# Fitting a minibinder to a helix-turn-helix protein

The site on this helix-turn-helix DNA-binding domain protein posed a mixed chemical problem. A loop presented nonpolar side chains alongside polar backbone groups, and the helices around it carried threonine, glutamine and arginine. A 94-residue minibinder had to fit against both kinds of surface at once.

Target sequence: MSIRDLLTERSKPRAAVCTTCQWFATQPEDEQAAAKEWAAAGFSSAELWRGIRELGYPLGEAALRRHFKECS

Starting binder: SFSKKELIKIMIIMMKKIKKELLKIASKEDKKRVEELFNEYESSFEYMENRVDLYSFEIIKAVFRSFRSDMEEELGDYYEKYVFEFDFMEKLLN

The predicted pose of the binder on its target:
Amino acid sequence: MSIRDLLTERSKPRAAVCTTCQWFATQPEDEQAAAKEWAAAGFSSAELWRGIRELGYPLGEAALRRHFKECS
Amino acid sequence: SFSKKELIKIMIIMMKKIKKELLKIASKEDKKRVEELFNEYESSFEYMENRVDLYSFEIIKAVFRSFRSDMEEELGDYYEKYVFEFDFMEKLLN
Repeated sequence: MSIRDLLTERSKPRAAVCTTCQWFATQPEDEQAAAKEWAAAGFSSAELWRGIRELGYPLGEAALRRHFKECS
Repeated sequence: SFSKKELIKIMIIMMKKIKKELLKIASKEDKKRVEELFNEYESSFEYMENRVDLYSFEIIKAVFRSFRSDMEEELGDYYEKYVFEFDFMEKLLN
């Protein structure tokens, strides 16, 4: 297995099954864009997490941070 | 077939059973990791149970798959003991 195969495997399955990606896809498009802008601006993930919990985000802050590291 | 709420309850019950069994056999150091992982996902499923109308079956399945993936990654040797239980739980969500 080449390094390229490893990169493909890590990228494909994670992106395809990322729960945070799937949850954001259920939200209005402007909220999806706002979350990306929040992360890109480097604002607090804890603050974002508290906000999206009110919208029904089902996972912990760690899952949200992983999403922005791996799926953005 | 089961409703979303019934499936979430079944997931919580099975997770609590597996957690209890793992805490009997895990090393001291691994017990902390078992508790942290299971408590986090139990909280996620309990949160969804209380607001079940906010979630499709697809989101509930995705949360379960996240749990299964983290279990395999973080507790791999223990995960192998329960693959059939994880398969059963995932099959209920299909």

Every structure and binding outcome described here was computed, and none was measured.

In the starting model, the binder's second helix and the following loop lay along target residues Arg53 to Pro58. Its third helix reached target Arg14, Thr19, Gln22, Pro58, Leu59 and Arg66, among others. Each design was made from the template, meaning the best binder up to that point.

## The third helix and a site beyond the interface

The first design put glutamate in place of binder Ala62 and threonine in place of Val63, and predicted affinity fell steeply. Ala62 had rested against target Thr19 and hydrogen-bonded to it through the backbone, while Val63 had covered target Pro58 and Leu59. The edited binder could not be placed reliably. Crowding near Thr19 or added polarity on the nonpolar patch could have been responsible.

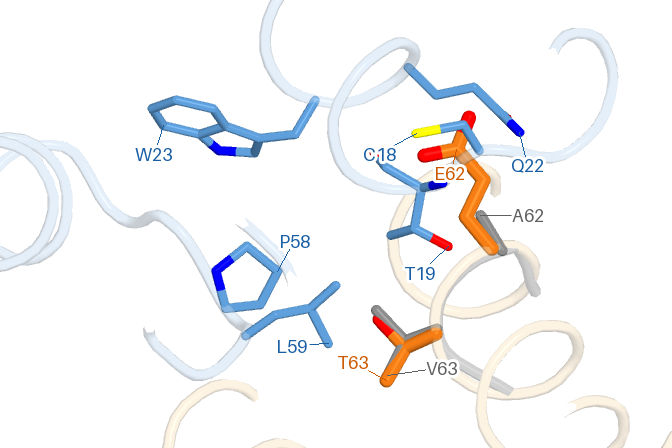
Glutamate and threonine in place of binder Ala62 and Val63, laid onto the earlier pose near target Thr19, Gln22, Pro58 and Leu59, with old side chains gray, new ones orange and target residues blue. Here and below, any dashes link polar atoms that lie close in one sampled model; the text counts only contacts that most of the models share.

Isoleucine in place of binder Val83 was predicted to be neutral. Neither residue at this fourth-helix position kept contact with the target, and the starting binder remained the template.

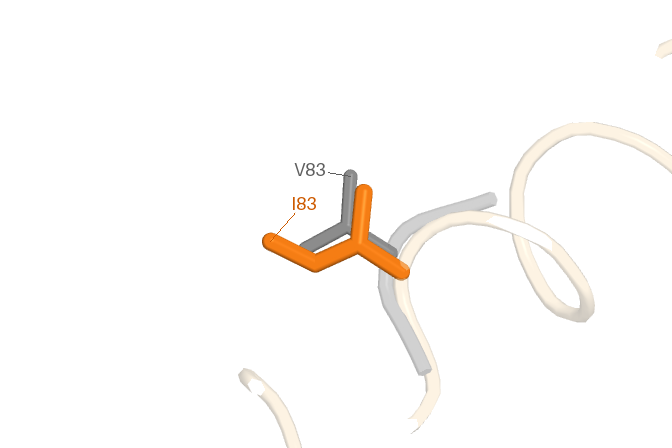
Isoleucine in place of binder Val83, with no target residue near enough to draw.

Methionine in place of binder Val63 was expected to reduce affinity greatly. Where valine had fitted against target Pro58 and Leu59, no dependable binding arrangement remained. Methionine is also nonpolar, so this spot probably needed valine's compact shape as well as its hydrophobicity.

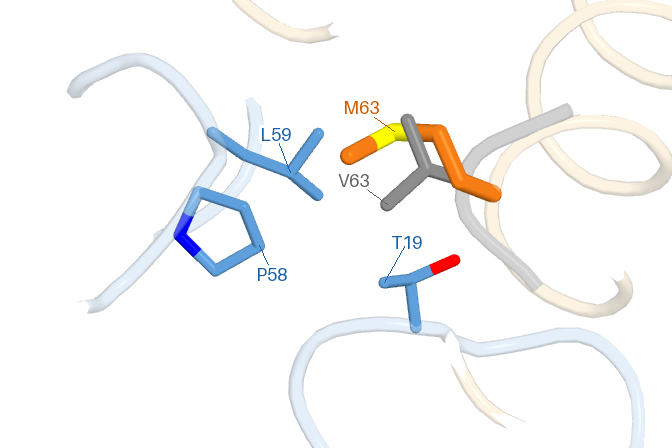
Methionine in place of binder Val63, beside target Thr19, Pro58 and Leu59.

With lysine in place of binder Glu73, predicted affinity held about steady. The charge reversal removed a salt bridge to target Arg14, and binder Ser69 lost its hydrogen bond to the same arginine. Those links apparently contributed little. The edit was not kept.

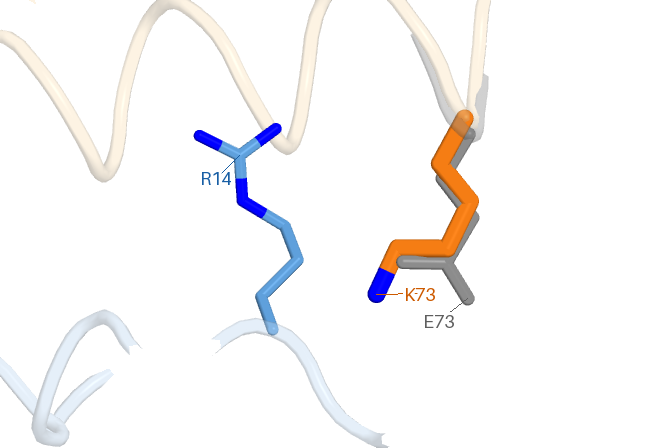
Lysine in place of binder Glu73, near target Arg14.

Serine in place of binder Ala62, together with glutamine in place of Asp70, was predicted to boost binding. Serine preserved alanine's contacts and added hydrogen bonds to target Thr19 and Gln22. Glutamine traded a salt bridge with target Arg66 for hydrogen bonding and packing, and binder Tyr41 also gained a hydrogen bond to that arginine. Meanwhile, binder Ser66 let go of target Thr19, and binder Ser69 and Glu73 released target Arg14. A small hydroxyl plausibly suited the polar surface around Thr19, although neither edit could be credited alone. This design became the template.

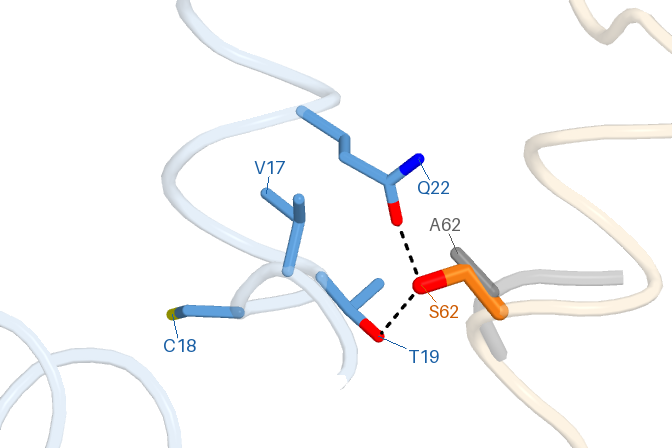
Serine in place of binder Ala62, beside target Val17, Cys18, Thr19 and Gln22.

## The second helix along the target loop

Predicted affinity decreased with arginine in place of binder Glu40. The glutamate had only grazed target Gly60, Ala62 and Ala63, and arginine found no lasting partner. Binder Ile59 gained contact with target Thr26, but Tyr41 lost its hydrogen bond to target Arg66, Gln70 its packing there, and Tyr47 its packing against target Pro58. The cost therefore seemed indirect.

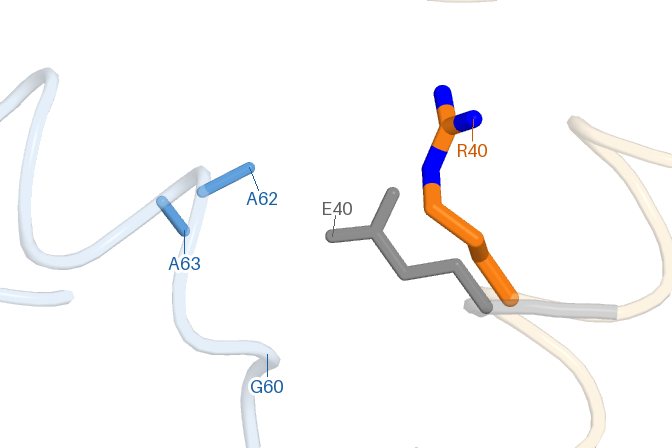
Arginine in place of binder Glu40, near target Gly60, Ala62 and Ala63.

A design with tryptophan in place of binder Tyr41 and serine in place of Glu58 was predicted to be strongly deleterious. Tryptophan leaned on target Leu59 but gave up tyrosine's hydrogen bond to target Arg66, against which binder Gln70 also stopped packing. On the third helix, Ser58 brushed target Gln22, where glutamate had made no consistent contact. New links from binder Ile59 to target Thr26 and binder Ser66 to target Thr19 did not compensate. Disruption around Arg66 was a plausible cause, though the edits were not separated.

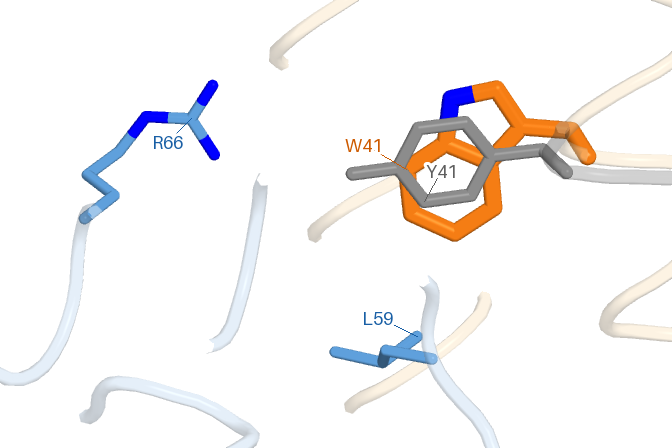
Tryptophan in place of binder Tyr41, beside target Leu59 and Arg66.

Tryptophan in place of binder Ser44 was predicted to diminish binding severely. Serine had hydrogen-bonded to the backbone of target Pro58 and touched Leu59, whereas the edited complex had no trustworthy geometry. The bulky indole probably could not fit so close to the loop.

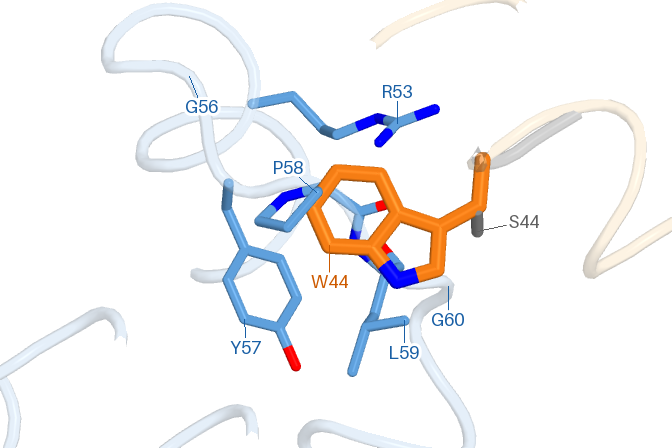
Tryptophan in place of binder Ser44, laid onto the earlier pose beside target Arg53 and Gly56 through Gly60.

Phenylalanine in place of binder Tyr47 was expected to enhance affinity. Removing the hydroxyl cost a hydrogen bond to the backbone of target Arg53, but the ring stayed against target Arg53, Gly56 and Pro58 and now met Tyr57 too. Broader packing, with no hydroxyl to strip of water, may have outweighed the lost bond. The edit joined the template.

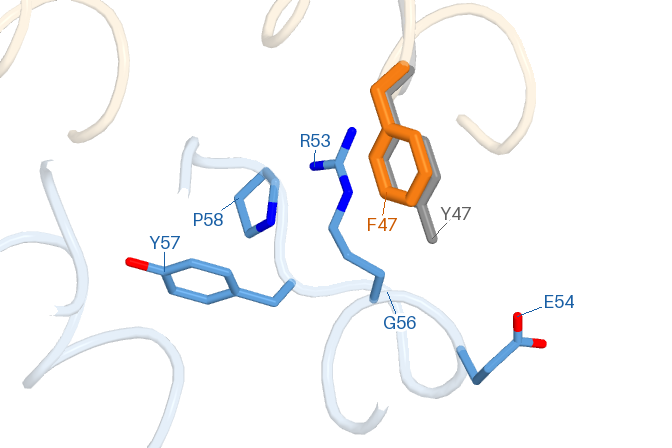
Phenylalanine in place of binder Tyr47, among target Arg53, Gly56, Tyr57 and Pro58.

## The polar face of the third helix

Leucine in place of binder Ser69 left predicted affinity essentially unchanged. Serine had skimmed target Ala15, and leucine made no persistent contact. Elsewhere, binder Arg51 gained a hydrogen bond to the backbone of target Arg53 while binder Gln70 parted from target Arg66, changes that may have offset each other. The template kept serine.

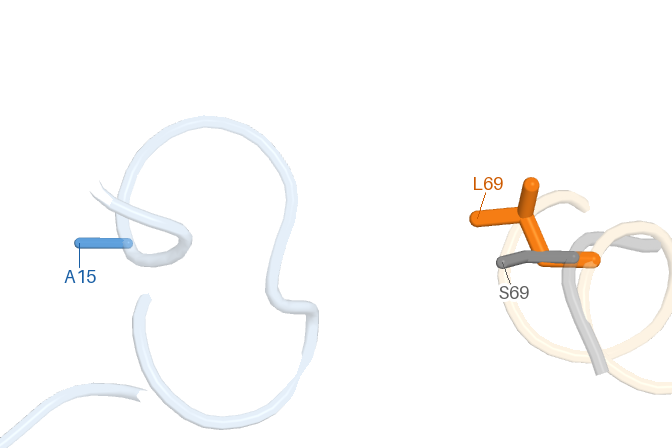
Leucine in place of binder Ser69, near target Ala15.

Methionine in place of binder Gln70 was predicted to be neutral. It lay against target Arg66 as glutamine had, but without the hydrogen bond, which suggested that this bond was dispensable. Glutamine stayed.

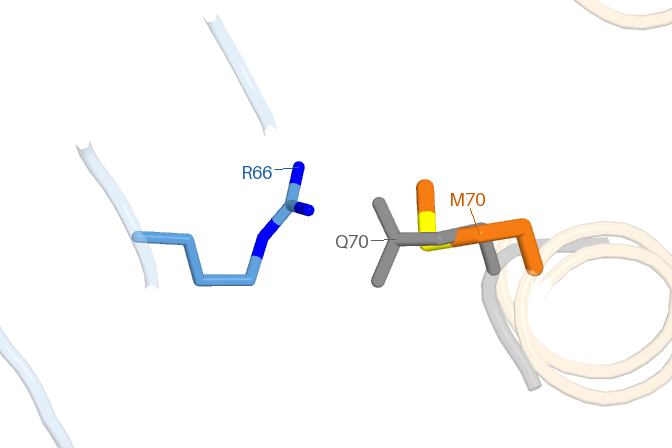
Methionine in place of binder Gln70, beside target Arg66.

With serine in place of binder Glu58 and alanine in place of Ser62, predicted affinity fell. Position 58 stayed in glancing contact with target Gln22. Alanine retained the backbone hydrogen bond and packing with target Thr19, but lost the hydroxyl's bonds to Thr19 and Gln22. That loss was the likelier explanation, although a cost from Ser58 could not be excluded.

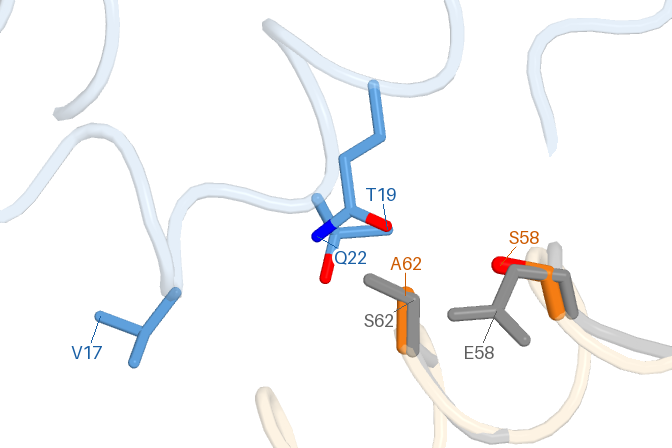
Alanine and serine in place of binder Ser62 and Glu58, near target Val17, Thr19 and Gln22.

## Hydroxyl groups facing the target loop and Thr19

Phenylalanine in place of Tyr55, in the binder's loop, was expected to reduce affinity sharply. The ring still covered target Gly56 and Pro58, but the hydrogen bond to the Gly56 backbone was gone. That bond probably anchored one loop to the other. The same substitution had been favorable at binder position 47, so the worth of a tyrosine hydroxyl depended on its setting.

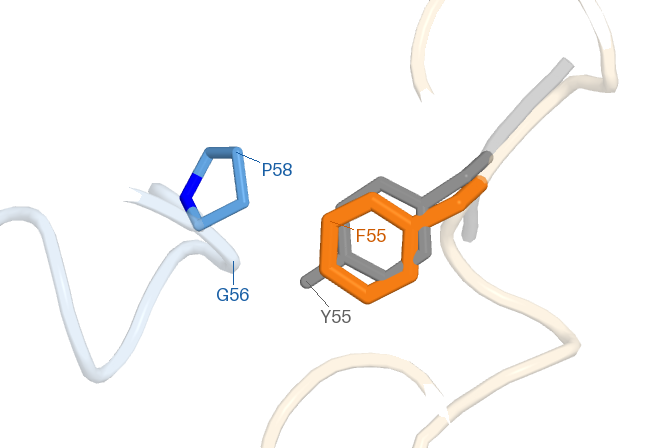
Phenylalanine in place of binder Tyr55, beside target Gly56 and Pro58.

Tyrosine in place of binder Ser62 was predicted to be highly deleterious. The backbone bond to target Thr19 survived, and the ring pressed against Thr19 and Gln22, but serine's side-chain hydrogen bonds to both disappeared. Tyrosine presumably held its hydroxyl too far from the helix to replace them.

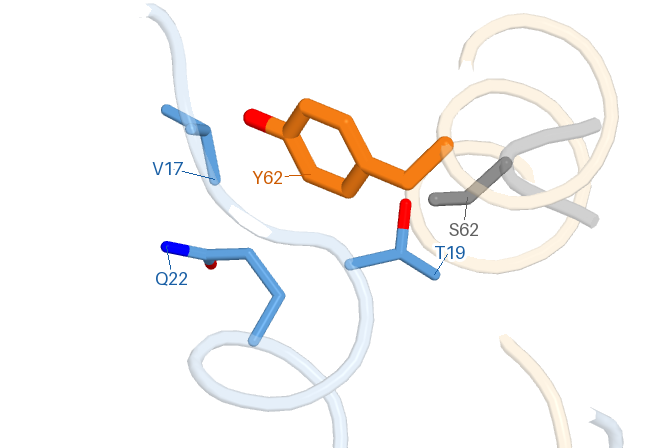
Tyrosine in place of binder Ser62, near target Val17, Thr19 and Gln22.

Predicted affinity decreased with tyrosine in place of binder Ser44. The hydrogen bond to the backbone of target Pro58 gave way to one with the Gly60 backbone, and the ring settled on Leu59 and Gly60. However, binder Phe47 lost contact with target Tyr57, and binder Gln70 with target Arg66. Making room for a large residue here seemed to disturb the fit elsewhere.

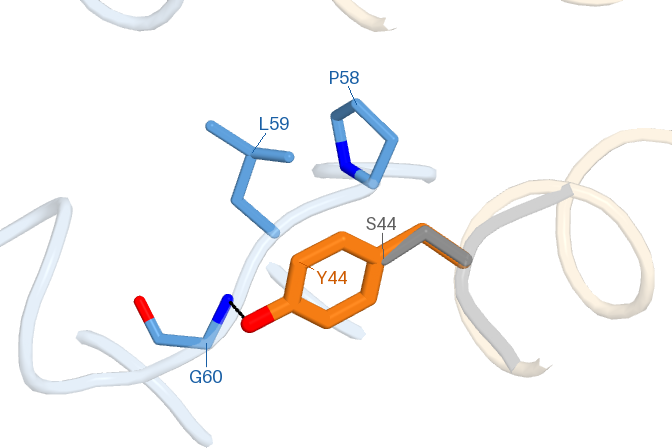
Tyrosine in place of binder Ser44, with the old binder laid onto the new pose near target Pro58, Leu59 and Gly60.

## Charges along the third helix

Aspartate in place of binder Glu58, paired with glutamate in place of Gln70, was predicted to be neutral. The shorter Asp58 lost a marginal contact with target Gln22, while Glu70 replaced hydrogen bonding and packing at target Arg66 with a salt bridge. The exchange offered no evident advantage, and neither edit was retained.

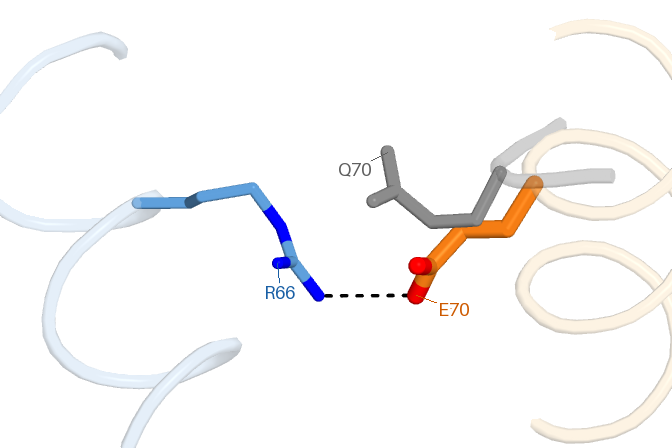
Glutamate in place of binder Gln70, beside target Arg66.

With glutamate in place of binder Ser66, predicted affinity rose. Serine had scarcely reached target Thr19 and Leu59. Glutamate lay against Thr19, hydrogen-bonded to its backbone and side chain, and formed a salt bridge with target Arg66. Its length and charge apparently let it span these two parts of the site. The edit was carried into the template.

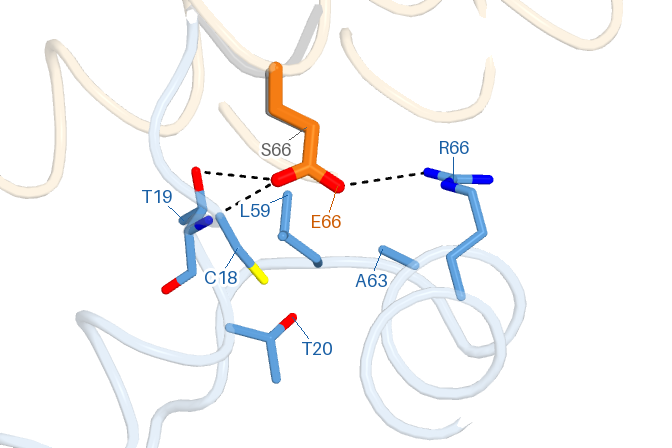
Glutamate in place of binder Ser66, among target Cys18, Thr19, Thr20, Leu59 and Arg66.

Arginine in place of binder Phe57, with lysine in place of Glu73, was expected to leave affinity about the same. Neither position engaged the target consistently before or after, which probably explained the tolerance for added positive charge. The template was unchanged.

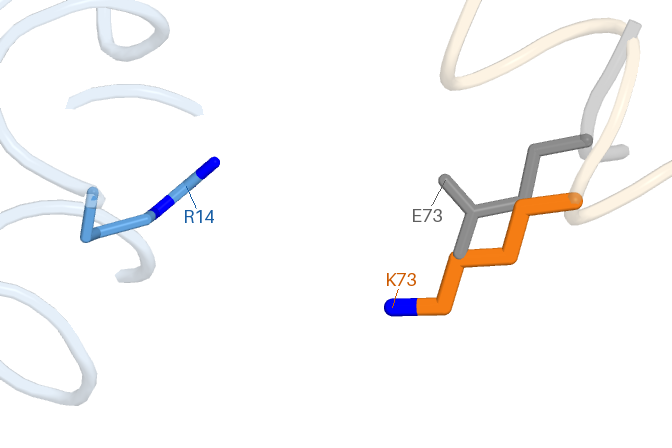
Lysine in place of binder Glu73, with target Arg14.

## The interface as a whole

The best design carried phenylalanine in place of Tyr47, serine in place of Ala62, glutamate in place of Ser66 and glutamine in place of Asp70. Its predicted affinity was far above that of the starting binder, and its interface was modelled with confidence.

Final binder: SFSKKELIKIMIIMMKKIKKELLKIASKEDKKRVEELFNEYESSFEFMENRVDLYSFEIIKSVFREFRSQMEEELGDYYEKYVFEFDFMEKLLN

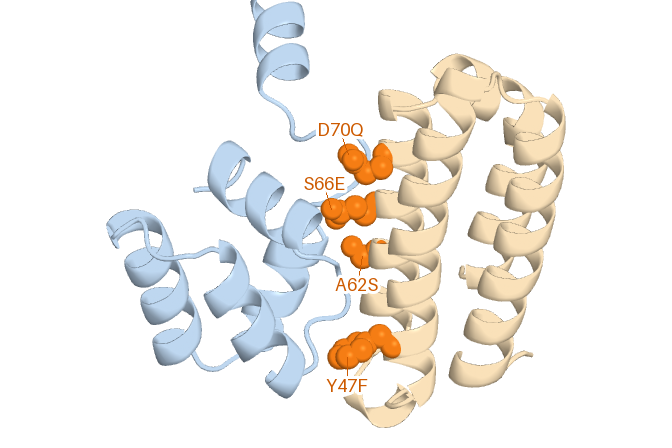
The whole final complex, with the target pale blue, the binder pale orange and side chains that differ from the start as orange spheres.

Along the target loop from Gly56 to Leu59, the predictions favored close nonpolar packing from binder Phe47 and a compact Val63, accompanied by the untested Met48. They also favored the hydroxyls of binder Tyr55 and a small Ser44, both bonded to the loop's backbone. On the polar side, they favored serine at binder position 62 for target Thr19 and Gln22, and glutamate at 66 to link target Thr19 with Arg66. Binder Tyr41 and Gln70 also held that arginine, though position 70 accepted other side chains, and edits at 57, 69, 73 and 83 made little difference.

The predictions argued against large rings at binder positions 44 and 62, methionine at 63, arginine at 40 and removal of the Tyr55 hydroxyl. Tryptophan at 41, serine at 58, glutamate at 62 and threonine at 63 were also suspect, but appeared only in paired edits.